# Reading a Mixed Surface: An Antibody Against TsaE

Our target is TsaE, a bacterial protein that helps make a modified base in transfer RNA. The site poses a mixed chemical problem. Its middle is greasy, built from phenylalanine, valine, leucine and proline, and a binder has to cover that without becoming merely sticky. Around it lie serines, an asparagine, a lysine and several aspartates, which want hydrogen bonds or matched charge.

Target sequence: MKLGKFTTKNQKETYDLGFRFADELKPGNVVALFGDLGAGKTEFIKGICAYFKVDELVNSPTFTIMNQYIGELDENEIPILHIDLYRIKKSSELKEIGFDEIIFSNDSIKLVEWADKAFGVLPPDTYSINISFKKNNENERIITID

The binder is an antibody Fv, a heavy and a light variable domain, and numbering runs sequentially along each chain as shown.

Starting sequence, heavy then light: VH: QVQLVQSGAEVKKPGASVKVSCKASGYTFINYGMHWVRQAPGQGLEYMGWINPGSGNTNYAQKFQGRVTMTRDTSISTVYMEVRRLRSDDTAVYYCATDLHLRMVWGQGTLVTVSS VL: DIVMTQSPSSLSASVGDRVTITCRASQNISSFLHWYQHEPGKAPKLLIYAASRLLGGVTSRFSGSGSGTDFTLTISTLQPEDFATYYCLQVLDPPLTFGGGTKVDIK

Predicted starting complex, target first:
């Protein structure tokens, strides 16, 4: 798909955009998600996970920091690592979970919420997703995919 | 293309303040941190701190805590860095740099000269 | 703050030489270290990210190794365009910190 700026009218369209975007992804890729709480980062991620036929319940791992799902691409299993950095306050926490080994892995797709907590450590080919509220439209979102 | 354009050189007296601007283009301004680094004549690179342009949150190196303020104007994709109570040893080239996925794309630098 | 001790502070070398530059961190930074090349009058240029990963478009004569506290940048066959100052940068724990730099001069 062509990357750039999108407007979604509701959660379903945000989910569907995530599903469409996922066609760009392959093992080793990182997706960094930015945006305020409640903007739709997890809904976009649910769309991505659906593209890869993830059967598990997809929820933000805010307290556990990371969930692992098993996805499918071309009949091969691929790990999908769903990471939420919202509660990370100290660099030692990133080191303790082996974040550098995880983020630079070539065999998984990594979906990182609150990626601003990982400035300077994401790979050069990371996709960046910004999700923001559209002014005066409680259901609409502006989504920028870089 | 990603570009950071900084304001021009300044000459200041000790005790004054300086405010350097850094205008960003070619990327989503609010998604990436903006860092400030300086280099005094004959010295190495010295990290000063960063600002998150989306939230406005800042983090300053200990040496600059209390003297440096970083702000931004998202409507014009610009970050500002102010150093107060300038001393002669603040003479340096000041760089802004954006953290673009493990790369820093750098501005052209701004020479600030502090002399009596 | 994490202190990065870089050595040597300068060296002289001839075109074709193998050059080795080291950085030591004051605490374990895993692989959260980058190597930059800096020519006077130009912006710093990233060469190696995450200790050992070569940035696309950078010549393969540059390589990095190490993890934890000890890191090495190697230039396998020095070329005329490689005469510059090299810096390591730790990116694990704010404030980010540079090593003191290594100036590579032509012999």
């Amino acid at each position: 798909m062509k990357l750039g700026k999108f407007t979604t009218k509701n959660q379903k369209e945000t989910y569907d955009l995530g599903f469409r975007f996922a066609d760009e992804l392959k093992p080793g890729n990182v997706v960094a998600l930015f945006g305020d709480l409640g903007a739709g980062k997890t809904e976009f991620i649910k769309g991505i996970c659906a593209y890869f036929k993830v059967d598990e319940l997809v929820n933000s791992p805010t307290f556990t920091i990371m969930n692992q799902y098993i996805g499918e691409l071309d009949e091969n299993e691929i790990p999908i690592l769903h990471i939420d950095l919202y509660r990370i306050k100290k660099s030692s926490e990133l080191k303790e979970i082996g974040f550098d080994e995880i983020i630079f892995s070539n065999d998984s797709i990594k979906l990182v919420e609150w990626a601003d907590k990982a400035f300077g450590v994401l790979p050069p080919d990371t996709y960046s997703i910004n999700i923001s509220f559209k002014k005066n439209n409680e259901n609409e979102r502006i989504i920028t995919i870089d | 293309q990603v570009q950071l354009v900084q304001s021009g050189a300044e000459v200041k007296k000790p005790g004054a303040s300086v405010k350097v601007s850094c205008k960003a283009s070619g990327y989503t301004f609010i998604n990436y941190g903006m860092h400030w680094v300086r280099q005094a004549p004959g010295q190495g690179l010295e990290y000063m701190g960063w600002i998150n342009p989306g939230s406005g949150n800042t983090n300053y190196a200990q040496k600059f805590q209390g003297r440096v303020t970083m702000t931004r104007d998202t409507s014009i994709s610009t970050v500002y860095m102010e150093v107060r109570r300038l001393r002669s040893d603040d003479t340096a080239v000041y760089y802004c740099a954006t953290d673009l996925h493990l790369r820093m794309v750098w501005g052209q630098g701004t020479l600030v000269t502090v002399s009596s | 703050d994490i202190v990065m001790t870089q050595s040597p502070s300068s060296l002289s070398a001839s075109v074709g030489d193998r050059v080795t530059i080291t950085c030591r961190a004051s605490q374990n930074i895993s692989s959260f270290l980058h190597w930059y090349q800096h020519e006077p009058g130009k912006a710093p240029k990233l060469l190696i990210y995450a200790a050992s990963r070569l940035l696309g478009g950078v010549t393969s004569r540059f390589s990095g190794s190490g993890s934890g506290t000890d890191f090495t940048l190697t230039i396998s066959t020095l070329q005329p365009e490689d005469f510059a100052t090299y810096y390591c940068l730790q990116v694990l724990d704010p404030p980010l910190t540079f090593g003191g730099g290594t100036k590579v001069d032509i012999k």

Structures and verdicts alike are computed, not measured: each variant is judged from its predicted complex and how favorable that interface looks. Each is compared with the parent sequence, meaning the best design so far.

## 1. Heavy Asn31 and Tyr32, light Phe32 and Asp93

Basically, serine in place of heavy Asn31, methionine in place of heavy Tyr32, and asparagine in place of both light Phe32 and light Asp93 push predicted binding far downward. The parent sequence stays. In it, heavy Asn31 and Tyr32 hydrogen-bond to the target's Asn130 and Ser128, light Phe32 lies against Phe99, Asp100 and Val121, and light Asp93 bonds to Ser91. The variant gives no trustworthy placement, so its new contacts can't be read. Losing polar and aromatic groups together may be the trouble, but no single change can be blamed.

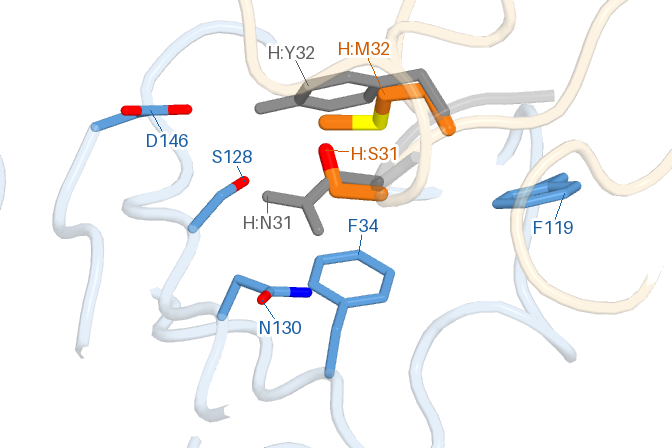
Serine at heavy 31 and methionine at heavy 32, laid onto the earlier design's pose, with the old side chains gray, the new ones orange, and the target's Phe34, Phe119, Ser128, Asn130 and Asp146 blue. Only one of the repeated predictions is pictured each time, with dashes for its possible hydrogen bonds; the text counts only contacts that most of the models share.

## 2. Heavy Asp99

Introduced into this binder, isoleucine in place of heavy Asp99 is a large predicted setback, and the parent sequence is kept. Asp99 sits in the third heavy loop, against the target's Phe119, with its side chain bonded to the backbone of Gly120. Again the model finds no reliable pose. This change stands alone, so the loss belongs to it. Isoleucine is greasy and uncharged, and the likely cost is the missing negative charge.

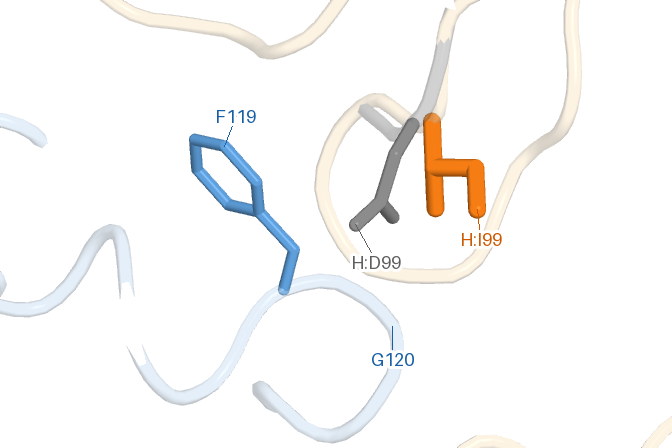
Isoleucine in place of heavy Asp99, beside the target's Phe119 and Gly120.

## 3. Heavy Leu100

Per the model, lysine in place of heavy Leu100 probably boosts affinity for the target, and the variant becomes the new parent sequence. Leu100 has no steady contact with the target. Lys100 hydrogen-bonds to Ser128 and forms a salt bridge with Asp146. Some neighbors shift: heavy Asn52 loses its bond to Asp116, while heavy Arg103 gains one to the backbone of Gly120. The natural inference is that a positive charge suits an aspartate that leucine could not use.

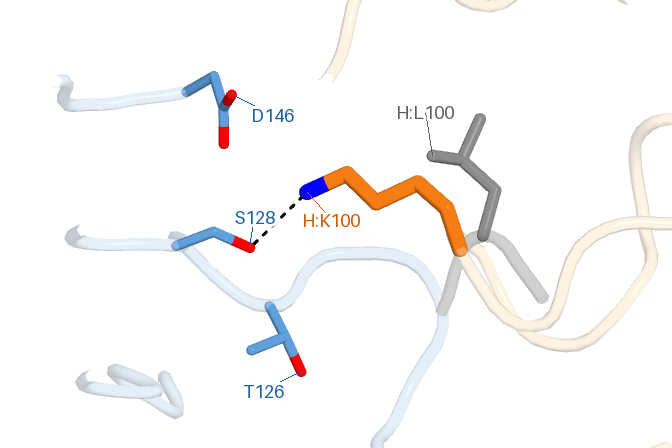
Lysine in place of heavy Leu100, with the target's Thr126, Ser128 and Asp146.

## 4. Heavy Tyr27 and light Ala50

Basically, leucine in place of heavy Tyr27 and tyrosine in place of light Ala50 push predicted binding downward, so the parent sequence stands. Locally, light Tyr50 looks generous: where Ala50 touches only Phe104, it reaches Asp100, Phe104 and Val121 and bonds to the backbone of Val121. Heavy Leu27 loses a slight touch on Asp146. Elsewhere, though, Lys100 gives up its salt bridge with Asp146. Perhaps the larger side chain costs more than it earns, but the pair can't be separated.

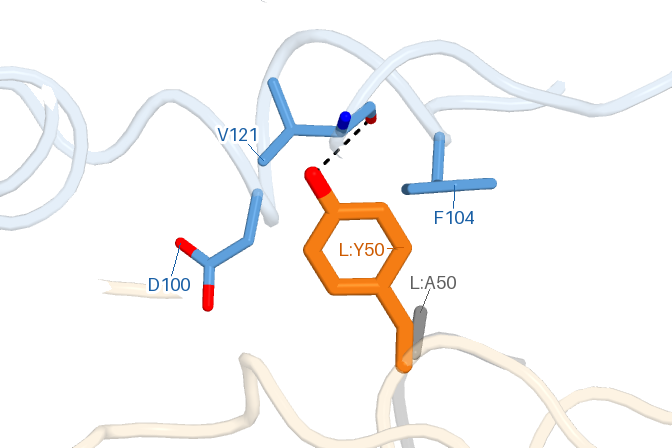
Tyrosine in place of light Ala50, near the target's Asp100, Phe104 and Val121.

## 5. Heavy Tyr27 and light Phe32

Introduced into this binder, aspartate in place of heavy Tyr27 with tyrosine in place of light Phe32 is a predicted setback, and the parent sequence goes on unchanged. Light Tyr32 keeps the packing on Asp100 and Val121 and adds a bond to the backbone of Asp100. Heavy Asp27, however, puts a negative charge close to the target's Asp146. Repulsion there is a plausible reason, though the two changes are tested only together.

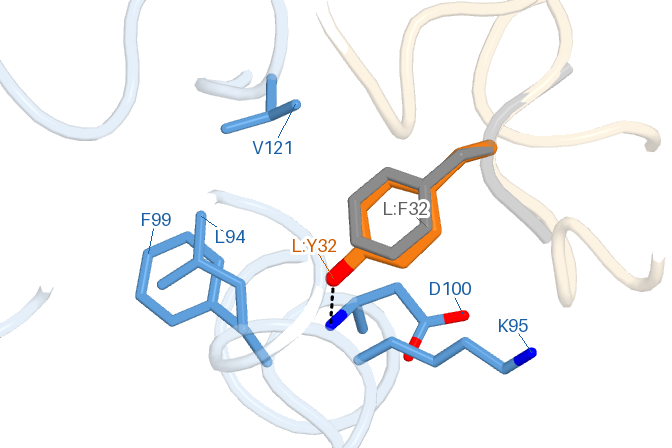
Tyrosine in place of light Phe32, with the target's Leu94, Lys95, Phe99, Asp100 and Val121.

## 6. Heavy Leu102 and light Pro94

Per the model, glycine in place of heavy Leu102 and leucine in place of light Pro94 together probably boost affinity for the target. This variant is the new parent sequence. The contacts do not explain why. Leu102 covers Val121, Leu122, Pro123 and Pro124, while Gly102 only grazes Leu122 and Pro124. Light Leu94 has no steady contact, where Pro94 had a slight one. Light Tyr49 does pick up Pro123, a modest return for the packing given up.

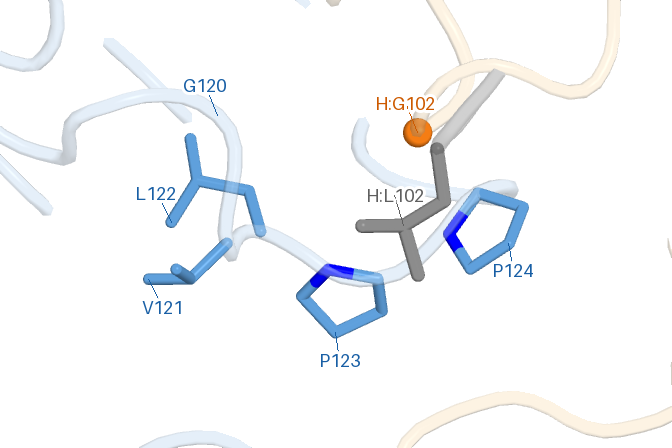
Glycine in place of heavy Leu102, facing the target's Gly120, Val121, Leu122, Pro123 and Pro124.

## 7. Heavy Thr28 and Asp99

Basically, asparagine in place of heavy Thr28 and histidine in place of heavy Asp99 push predicted binding downward; the parent sequence holds. Asn28 gains a hydrogen bond to the target's Asn130, and His99 still rests on Gly120. But Lys100 loses both its bond to Ser128 and its salt bridge with Asp146. Removing the acid at 99 may again be the cost, although Asn28 could share in it.

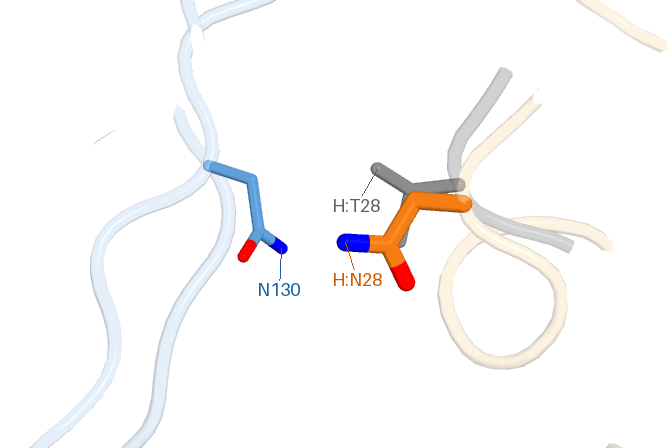
Asparagine in place of heavy Thr28, with the target's Asn130.

## 8. Heavy Asn31, light Asn28, Phe32 and Arg53

Introduced into this binder, phenylalanine in place of heavy Asn31, aspartate in place of light Asn28, asparagine in place of light Phe32 and leucine in place of light Arg53 are a large predicted setback. We keep the parent sequence. There, heavy Asn31 bonds to the target's Asn130, light Asn28 bonds through its backbone to Lys95, and light Arg53 bonds to Asn106 and the backbone of Phe104. No dependable pose emerges. Phenylalanine and leucine cannot replace those side-chain hydrogen bonds, which may be part of the loss.

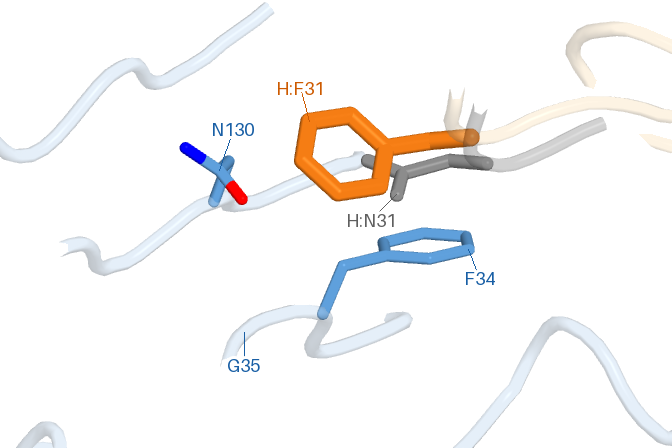
Phenylalanine in place of heavy Asn31, near the target's Phe34, Gly35 and Asn130.

## 9. Heavy His101 and Gly102, light Asn28 and Arg53

Per the model, tyrosine in place of heavy His101, tryptophan in place of heavy Gly102, tyrosine in place of light Asn28 and leucine in place of light Arg53 probably lower affinity for the target, and by a lot. The parent sequence remains. Trp102 does find company: Phe104, Gly120 and Val121. Yet Tyr101 loses the bond to the backbone of Pro124, Leu53 loses both of arginine's, and heavy Arg103 lets go of Gly120. Added aromatic surface seems not to repay lost polar contacts.

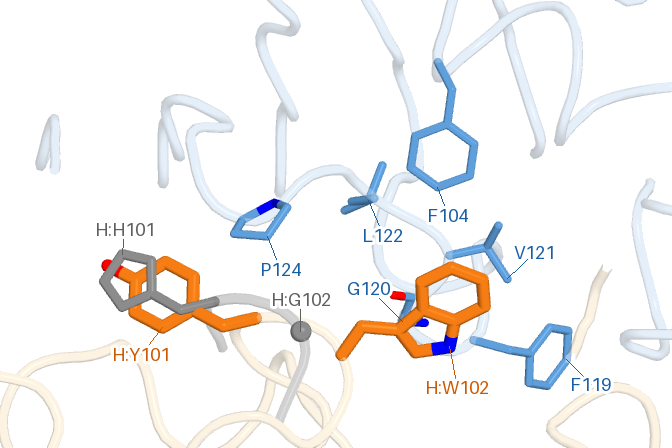
Tryptophan at heavy 102 and tyrosine at heavy 101, with the target's Phe104, Phe119, Gly120, Val121, Leu122 and Pro124.

## 10. Heavy Asp99 alone

Basically, asparagine in place of heavy Asp99 pushes predicted binding far downward, and the parent sequence survives. This is a clean test, because asparagine is close to aspartate in size and still polar, but carries no charge. Its touch on Gly120 weakens, and nearby Lys100, His101 and Arg103 each lose a hydrogen bond to the target. The inference is that the negative charge itself matters here, though the contacts don't show what it answers to.

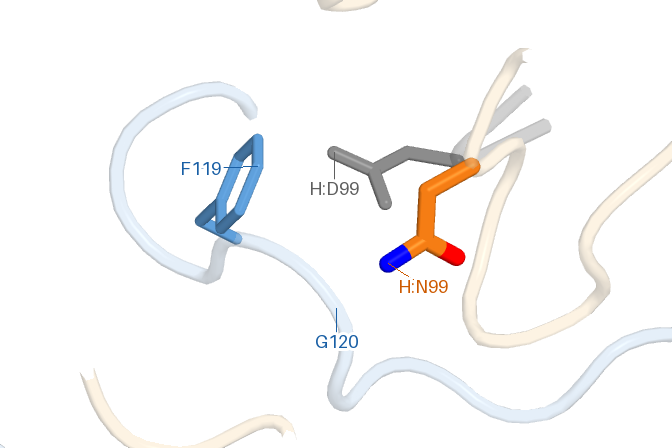
Asparagine in place of heavy Asp99, beside the target's Phe119 and Gly120.

## 11. Heavy Asn31 and Arg103, light Ser31 and Arg53

Introduced into this binder, tyrosine in place of heavy Asn31, leucine in place of heavy Arg103, histidine in place of light Ser31 and tryptophan in place of light Arg53 are a large predicted setback. The parent sequence continues. Light His31 keeps serine's bonds to Asp100, and Tyr31 and Trp53 still pack well. What disappears are the side-chain hydrogen bonds of heavy Asn31, heavy Arg103 and light Arg53. That shared loss is the likeliest reason, with no way to divide it.

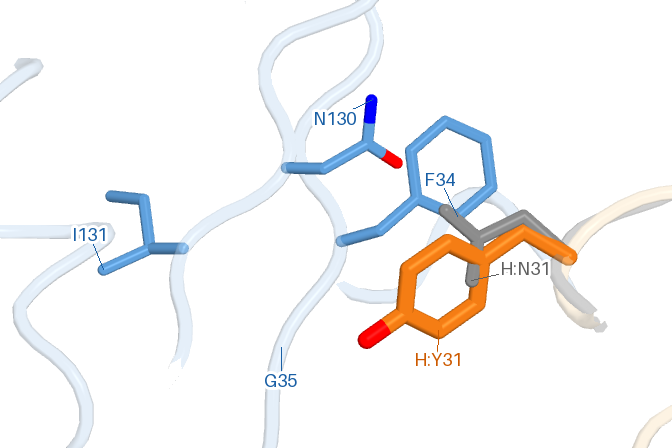
Tyrosine in place of heavy Asn31, with the target's Phe34, Gly35, Asn130 and Ile131.

## 12. Heavy Met34, Asn57, Asp99 and Met104

Per the model, isoleucine in place of heavy Met34, glutamate in place of heavy Asn57, glutamate in place of heavy Asp99 and alanine in place of heavy Met104 probably boost affinity for the target. The variant becomes the parent sequence. Positions 34, 57 and 104 have no steady target contact before or after. Glu99 still rests on Gly120, and Arg103 now packs there too. Glutamate preserves the negative charge, which fits the earlier results at 99, but the gain belongs to the group.

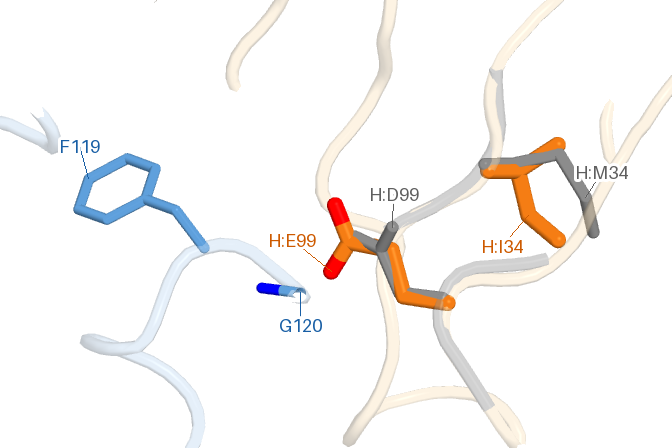
Glutamate in place of heavy Asp99 and isoleucine in place of heavy Met34, with the target's Phe119 and Gly120.

## 13. Heavy Thr28 and Glu99, light Ser31 and Val91

Basically, leucine in place of heavy Thr28, glutamine in place of heavy Glu99, asparagine in place of light Ser31 and methionine in place of light Val91 push predicted binding far downward, leaving the parent sequence in place. The model can't position this variant with confidence. Glutamine is nearly glutamate's size but neutral, so the lost charge is a reasonable suspect, alongside three other changes.

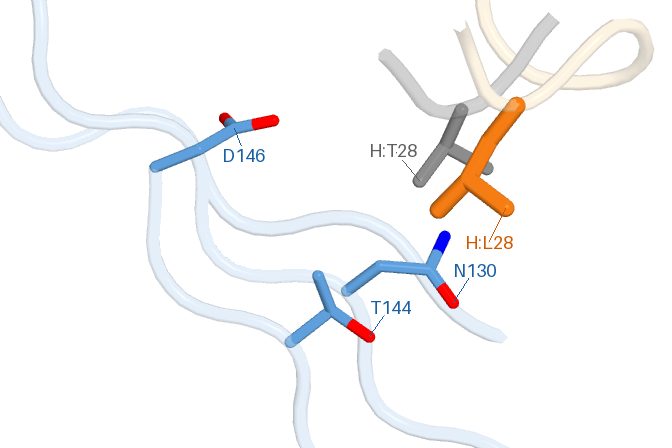
Leucine in place of heavy Thr28, near the target's Asn130, Thr144 and Asp146.

## 14. Light Ser30, Ser31, Tyr49 and Ala50

Introduced into this binder, arginine in place of light Ser30, proline in place of light Ser31, asparagine in place of light Tyr49 and valine in place of light Ala50 are a large predicted setback. The parent sequence is retained. In it, Ser31 bonds to Asp100 and Tyr49 covers Phe104, Pro123 and Pro124. Proline has no hydroxyl, and asparagine no aromatic ring, so both contacts probably suffer. The pose is too uncertain to check.

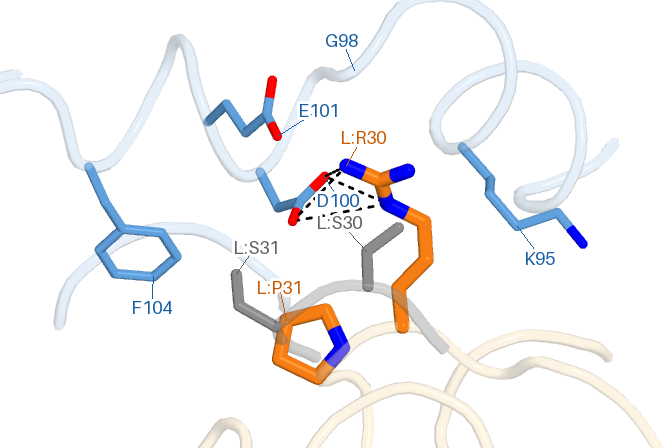
Arginine at light 30 and proline at light 31, with the target's Lys95, Gly98, Asp100, Glu101 and Phe104.

The best design overall is therefore the variant from section 12, predicted to be far better than the start.

Final sequence, heavy then light: VH: QVQLVQSGAEVKKPGASVKVSCKASGYTFINYGIHWVRQAPGQGLEYMGWINPGSGETNYAQKFQGRVTMTRDTSISTVYMEVRRLRSDDTAVYYCATEKHGRAVWGQGTLVTVSS VL: DIVMTQSPSSLSASVGDRVTITCRASQNISSFLHWYQHEPGKAPKLLIYAASRLLGGVTSRFSGSGSGTDFTLTISTLQPEDFATYYCLQVLDLPLTFGGGTKVDIK

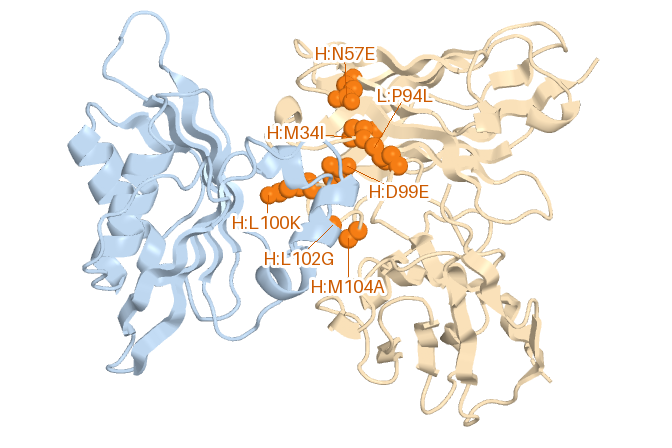
The whole final complex, target pale blue and binder pale orange, with side chains that differ from the start as orange spheres.

## What this target wants from a binder

The predictions favor a negative charge at heavy 99. Isoleucine and asparagine each fail there alone, histidine and glutamine sit in losing groups, and glutamate arrives in a winning one. They favor lysine at heavy 100, tested alone, to meet Asp146 and Ser128. Heavy 102 tolerates glycine, while tryptophan there belongs to a losing group.

The rest is less certain, because those changes came in groups. Keep heavy Asn31 for Asn130, and heavy Arg103 for the backbone around Gly120. On the light chain, keep Ser31 for Asp100, Arg53 for Phe104 and Asn106, and aromatic Phe32 and Tyr49 over the greasy middle, with small Ala50 beside them. Avoid an acid at heavy 27, close to Asp146. Above all, be wary of trading polar contacts for bulk: here, more packing often comes with weaker predicted binding.